# Tuning a nanobody against a PilZ domain-containing protein

The target is a PilZ domain-containing protein from Paenibacillus, possibly just one domain of it. Its binding site combines strands carrying hydrophobic and acidic side chains, a largely hydrophobic helical surface, and neighbouring loops.

Target sequence: MLQERQHQITVSIRVMKIGELNIHGKSHSVTPLELLPSGLVFLCPWEIPIHTNVILGYEIDDNVDHILLSGRIESRGLFYGRQLYHTEFYTDGDKKTRIVGMLNRMMFGHNDSNKISLYN

Starting nanobody: QLQLVESGGGLVQAGGSMRLSCAASGTGPPYYWGWHRQAPGKQRELVALISIDRTYYDDSVKGRFTISRDNTKNTVYLQMNSLKVEDTAVYYCAAALGINIGGAYWGQGTQVTVSS

In silico complex, binder last:
Amino acid sequence: MLQERQHQITVSIRVMKIGELNIHGKSHSVTPLELLPSGLVFLCPWEIPIHTNVILGYEIDDNVDHILLSGRIESRGLFYGRQLYHTEFYTDGDKKTRIVGMLNRMMFGHNDSNKISLYN
Amino acid sequence: QLQLVESGGGLVQAGGSMRLSCAASGTGPPYYWGWHRQAPGKQRELVALISIDRTYYDDSVKGRFTISRDNTKNTVYLQMNSLKVEDTAVYYCAAALGINIGGAYWGQGTQVTVSS
């Protein structure tokens, strides 16, 4: 066996918009718990305001692909005292396909000494 | 460590229905389950994915296939309705304990053949 690469998925967030205000927020690493083409669930150490319309920017990277997208917060909860956020992406067909590719590499791609194509 | 056992494949006429099952033994319920398929001469493709409460379907099966899970039986299902000849493939279940938590576990595959 020669497979040594790990397809670890890293997620960083930034606040892009609060209400109607465009913001150049700083990027922060977060702990992803769930990634699907439709959205992300993550843990974050601080409270993001949910009483205002907040748009987050996401950087999602697995050392093969680097995806930039945005989305809104659907809900917030607690997970062992930490803030847990459910979010929905604003995606298109290309980014949806690329997210599926990341999931395939991370979860199912260790058997794949061949390239995984989302549609091939 | 998980071991996955698939069942339910076989031969079916176009327009018919079939249900695949995949049971896991070992650790507790996986966070992610998926069904992939591989048709002759093609690469394996993701068909459906389920997390705890969210699902994803490839566009080619959306509206016809339903993925579901039963955590008490440590089992995932794929209900396939309105089957087409192009659904013919070996279907593999897969499971992962969580995002970035080890690799995936795979079943042995089960053949689904749709005749016209």

Numbering is sequential along each chain and follows no antibody scheme. All structures and binding effects here come from computation, with nothing measured.

Initially, the binder's CDR1 and CDR2 loops gather around target E34, while CDR3 reaches from target I9 and P32 to the helical M107 and F108. Each mutant is made from, and compared with, the incumbent, meaning the best design so far.

## 1. G34F and N100V

Binder G34 in CDR1 has no steady contact; N100 in CDR3 touches target Q8 and I9, hydrogen bonding to the latter's backbone. Computed binding stays about level, so the start remains the incumbent. F34 reaches target M107, while V100 loses the hydrogen bond; gain and loss may cancel.

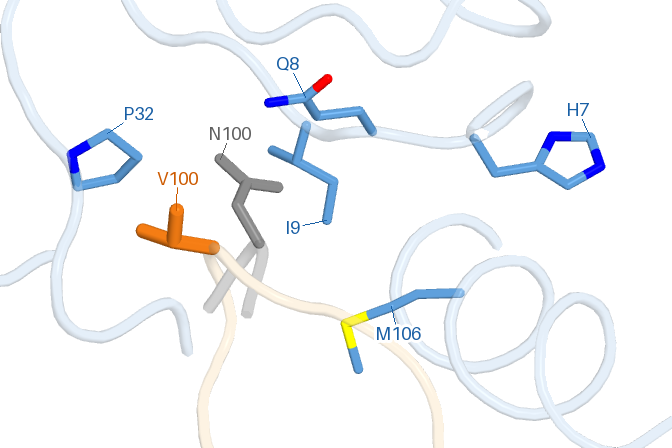
N100V near target Q8, I9 and P32, with the old side chain gray, the new orange and target residues blue. Throughout, dashed lines are the polar contacts of just the one model drawn; the text follows the consensus of the predictions, so the two can differ.

## 2. I99L

Binder I99 in CDR3 nestles among target I9, P32, L33 and M106. The change is expected to make little difference and is dropped. Leucine touches target P32, L33 and L35, so it probably serves this hydrophobic patch equally well.

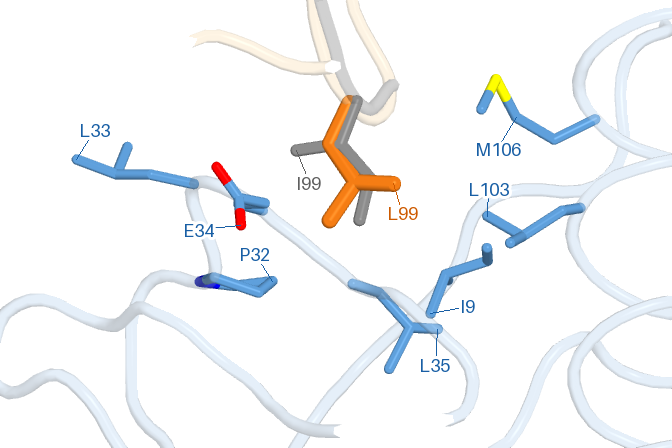
I99L among target I9, P32, L33, L35 and M106.

## 3. Y32R and R54N

Binder Y32 touches target E34 and M107 and bonds to the L35 backbone; binder R54 forms salt bridges with target E34 and E74. Predicted binding is about unchanged, and the incumbent stays. The nanobody docks differently, with R32 hydrogen bonding to target L33 and Y119, and N54 to target E34, perhaps compensating for the lost bridges.

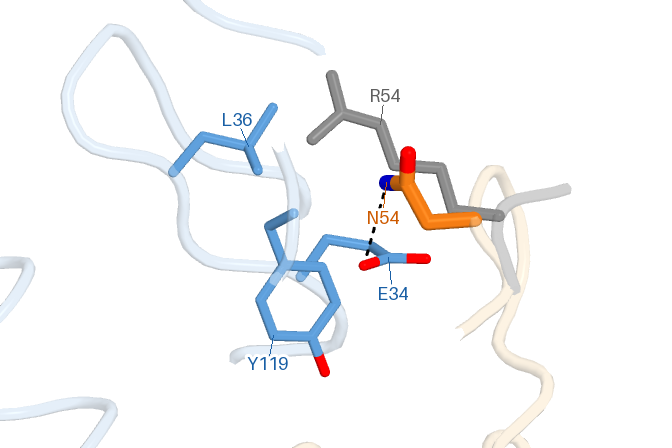
R54N near target E34, L36 and Y119, with the old binder superposed on the new pose.

## 4. A94M and N100W

In CDR3, A94 rests against target F108, and N100 against target Q8 and I9. The pair is predicted to impair binding and is discarded. No reliable pose emerges. Both side chains grow, so crowding is plausible at either.

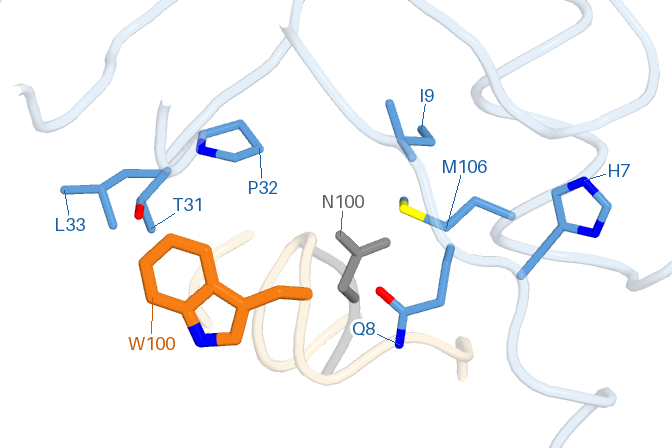
N100W near target Q8, I9 and P32.

## 5. Y32F and I99P

Binder Y32 hydrogen bonds to the target L35 backbone, and I99 covers the patch around target P32. Computed binding goes down, leaving the incumbent in place. The pose is uncertain, but phenylalanine lacks tyrosine's hydroxyl and proline restricts the backbone; either could contribute.

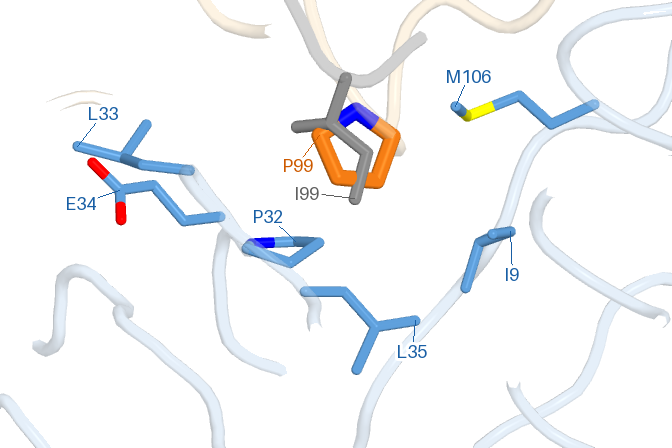
I99P near target I9, P32, L33 and M106.

## 6. Y32M

Binder Y32, contacting target E34, L35 and M107, now changes alone. Computed binding hardly moves, and the change is not kept. Methionine only grazes the target, but in a shifted pose binder Y31 takes over the bond to the target L35 backbone, which may cover the loss.

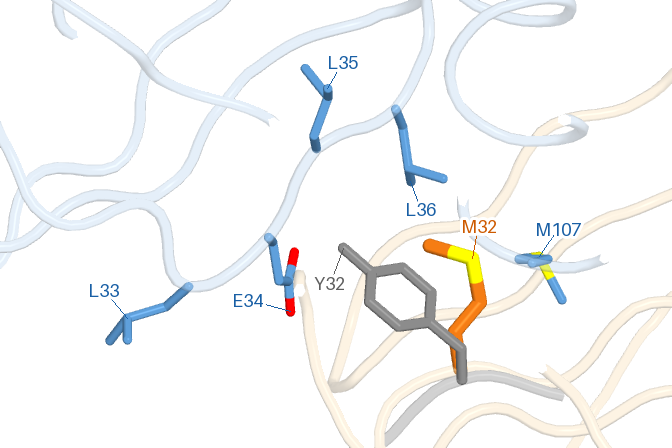
Y32M beside target E34, L35, L36 and M107.

## 7. S51N and A104M

Binder S51 in CDR2 hydrogen bonds to target E34. A104 in CDR3 touches target M107 and F108, bonding backbone to backbone with M107. These changes are expected to hurt and are dropped. No dependable pose results; either position may lack room for a larger residue.

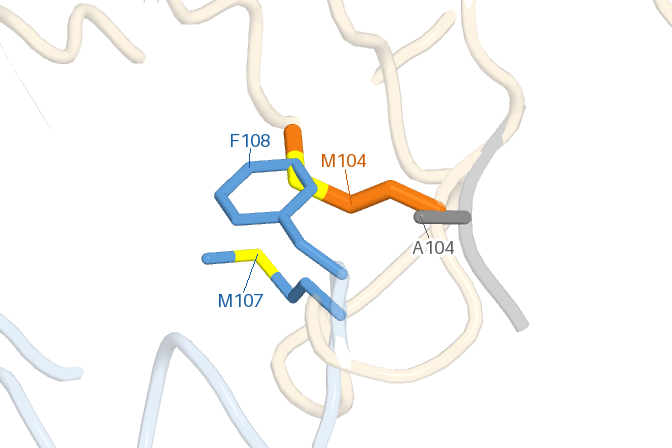
A104M by target M107 and F108, with the mutant superposed on the earlier pose.

## 8. I99V and N100Y

These CDR3 neighbours together contact target Q8, I9, P32, L33 and M106. Changing both is predicted to impair binding, so the incumbent stands. The docking is unresolved. As in mutant 4, an aromatic ring at binder position 100 may fit poorly, though neither mutant isolates it.

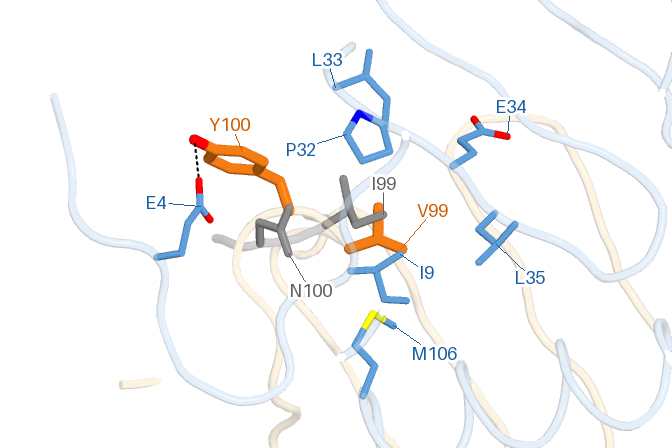
I99V and N100Y near target I9, P32, L33 and M106.

## 9. Y31V and D53V

Binder Y31 touches and hydrogen bonds to target E34, while binder D53 sits near that same acidic side chain. Computed binding goes up, and this mutant becomes the incumbent. V31 still touches target E34; V53 bonds to it through its own backbone and meets target H86. Relief of charge repulsion is a likely reason, although the two changes cannot be separated.

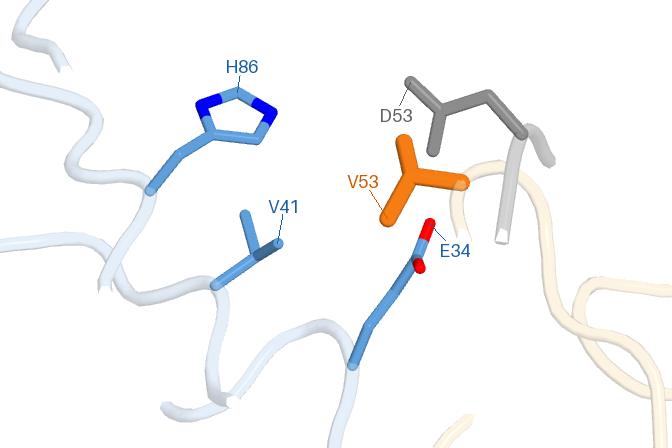
D53V near target E34, V41 and H86.

## 10. W33M

Binder W33 in CDR1 makes no lasting target contact. The change is predicted to improve binding and is carried forward. Methionine makes none either, and binder V53 loses its backbone bond to target E34, so the contacts do not explain the gain.

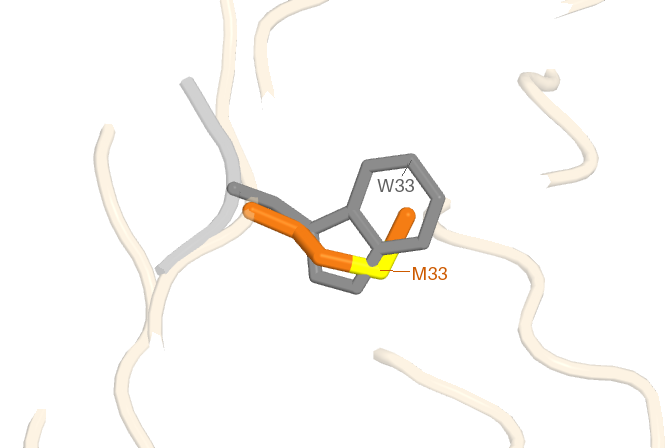
W33M, with no target residue close enough to draw.

## 11. L49K

Binder L49 in CDR2 lies against target L36 and M107. Lysine is expected neither to help nor to hurt appreciably, and leucine stays. In a shifted pose, K49 hydrogen bonds to the backbones of target S117, L118 and N120, possibly offsetting lost hydrophobic contact.

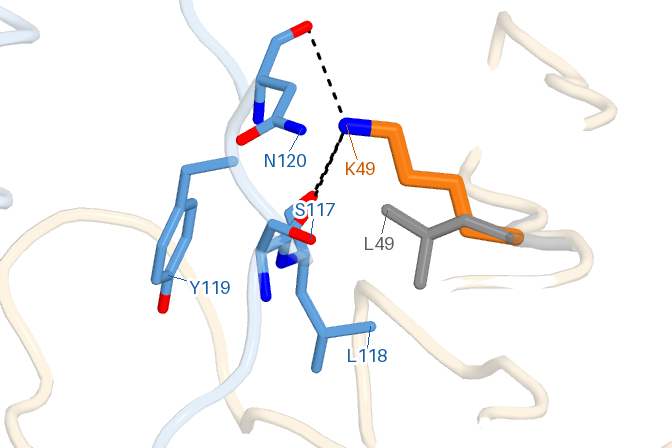
L49K near target S117, L118 and N120, with the old binder superposed on the new pose.

## 12. P29N and N100K

Binder P29 in CDR1 has no steady partner; N100 still contacts target Q8 and I9. Together the changes are expected to help, and both join the incumbent. N29 remains free, while K100 lies against target P32. The pose shifts: binder G103 bonds backbone to backbone with target M106, and framework H36 and W106 reach target M107. Closer engagement of the helix may explain the gain.

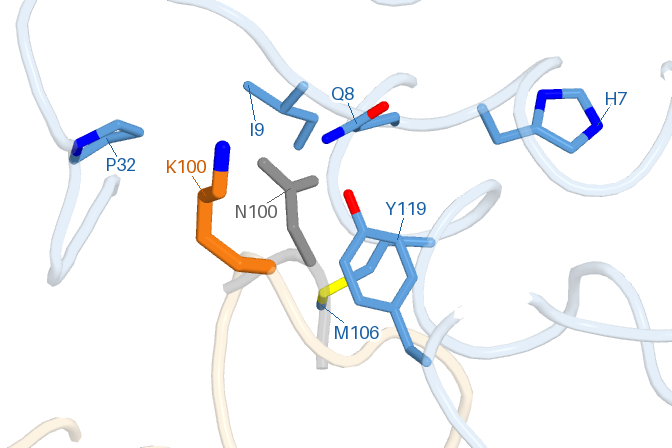
N100K near target Q8, I9, P32 and M106.

## 13. A104V

Binder A104 sits against target M107, their backbones hydrogen bonded. Computed binding goes down sharply, so alanine stays. The nanobody adopts another pose, with V104 on target K115. Echoing mutant 7, a larger side chain probably prevents the close approach that backbone pairing requires.

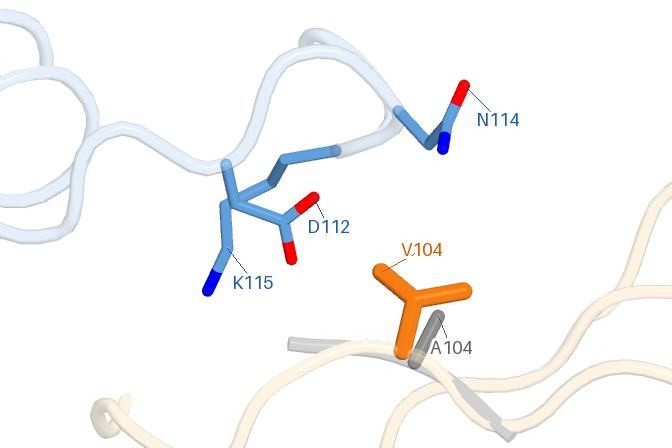
A104V near target D112, N114 and K115, with the old binder superposed on the new pose.

## 14. I52V and I101R

Binder I52 touches target E34 and bonds to it through its own backbone; I101 merely brushes target S117. The pair is predicted to impair binding and is set aside. V52 keeps both interactions, R101 grazes target H7 and D112, and binder K100 leaves target P32. These small differences offer no clear cause.

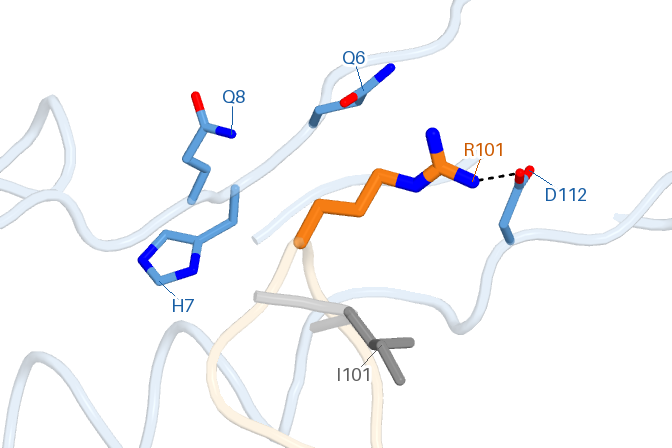
I101R near target H7 and D112, with the old binder superposed on the new pose.

## 15. R54Y and G103I

Binder R54 contacts target G39 and T87 and forms a salt bridge with target E74; G103 pairs with the target M106 backbone. Computed binding goes down, and neither change is kept. Y54 spreads across target E34, L36, G39, L40 and V41, but the salt bridge and CDR3's backbone bonds to the helix disappear. Those losses may outweigh the added packing.

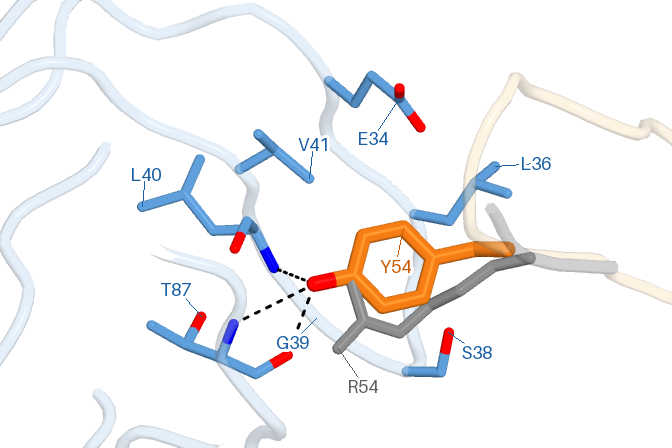
R54Y among target E34, L36, G39, L40, V41 and T87.

## 16. Y56I

Binder Y56 in CDR2 lies across target P37, K96 and V100. The change is expected to hurt badly, and tyrosine stays. The pose changes, leaving I56 just brushing target Y119. Isoleucine probably cannot span the surface that the broad ring covers.

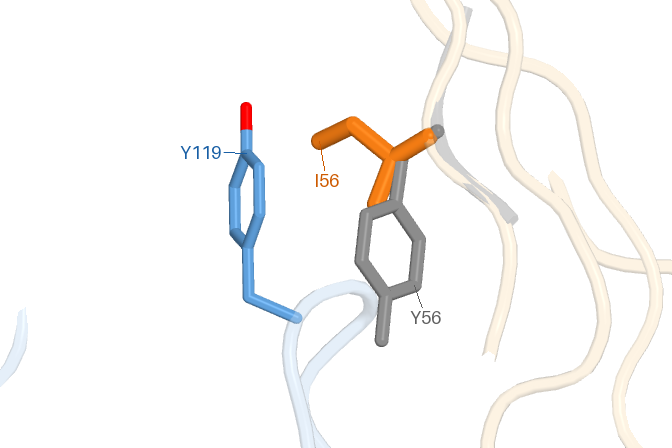
Y56I near target Y119, with the old binder superposed on the new pose.

## 17. S51W and A96Y

Binder S51 hydrogen bonds to target E34, while A96 in CDR3 lightly touches target M106. This pair is predicted to impair binding severely and is discarded. No trustworthy pose emerges; either large ring could crowd the interface.

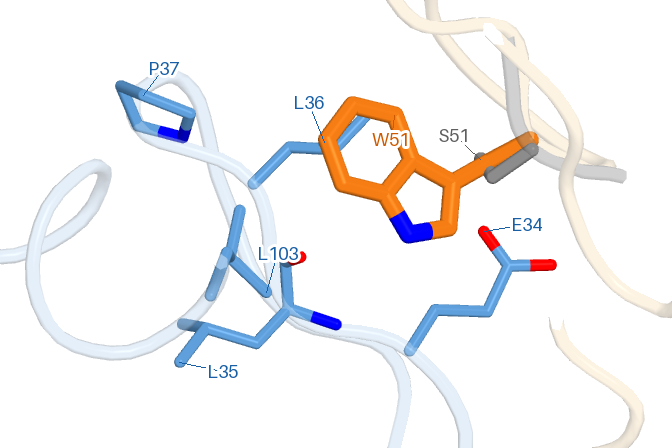
S51W near target E34, L35 and L36, with the mutant superposed on the earlier pose.

## The final design and what the target favors

Mutant 12 is the overall best, carrying P29N, Y31V, W33M, D53V and N100K. Its predicted binding is far better than the start's, and its interface is modelled with confidence.

Final sequence: QLQLVESGGGLVQAGGSMRLSCAASGTGNPVYMGWHRQAPGKQRELVALISIVRTYYDDSVKGRFTISRDNTKNTVYLQMNSLKVEDTAVYYCAAALGIKIGGAYWGQGTQVTVSS

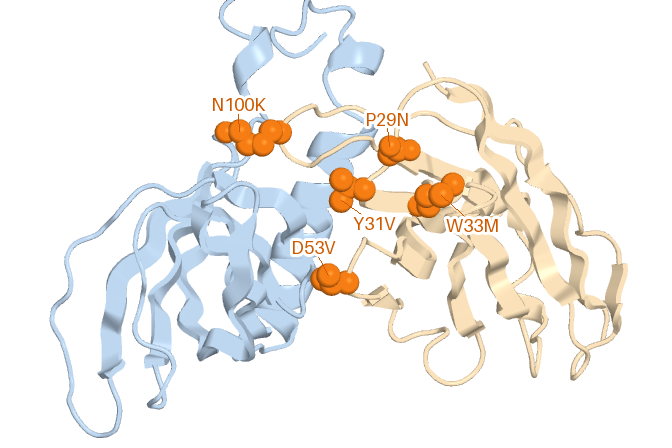
The final complex, with the target pale blue, the binder pale orange and side chains that differ from the start as orange spheres.

The predictions most clearly favor a small alanine at binder position 104, against target M107, and a broad tyrosine at 56, over target P37 and V100. Binder G103 extends the backbone pairing, framework H36 and W106 cover target M107 and F108, and isoleucine or leucine at binder 99 suits the patch around target P32.

Paired changes give more tentative advice. Near target E34 and E74, the predictions favor a small hydrogen-bonding serine at binder 51 and valines at 31 and 53, with arginine at 54 useful but apparently replaceable. They also favor binder K100 together with N29, and M33 on its own for reasons the contacts leave open. They argue against enlarging binder 104 or replacing the ring at 56 with isoleucine and, less certainly, against bulk at 51, an acid at 53, proline at 99 and aromatics at 100.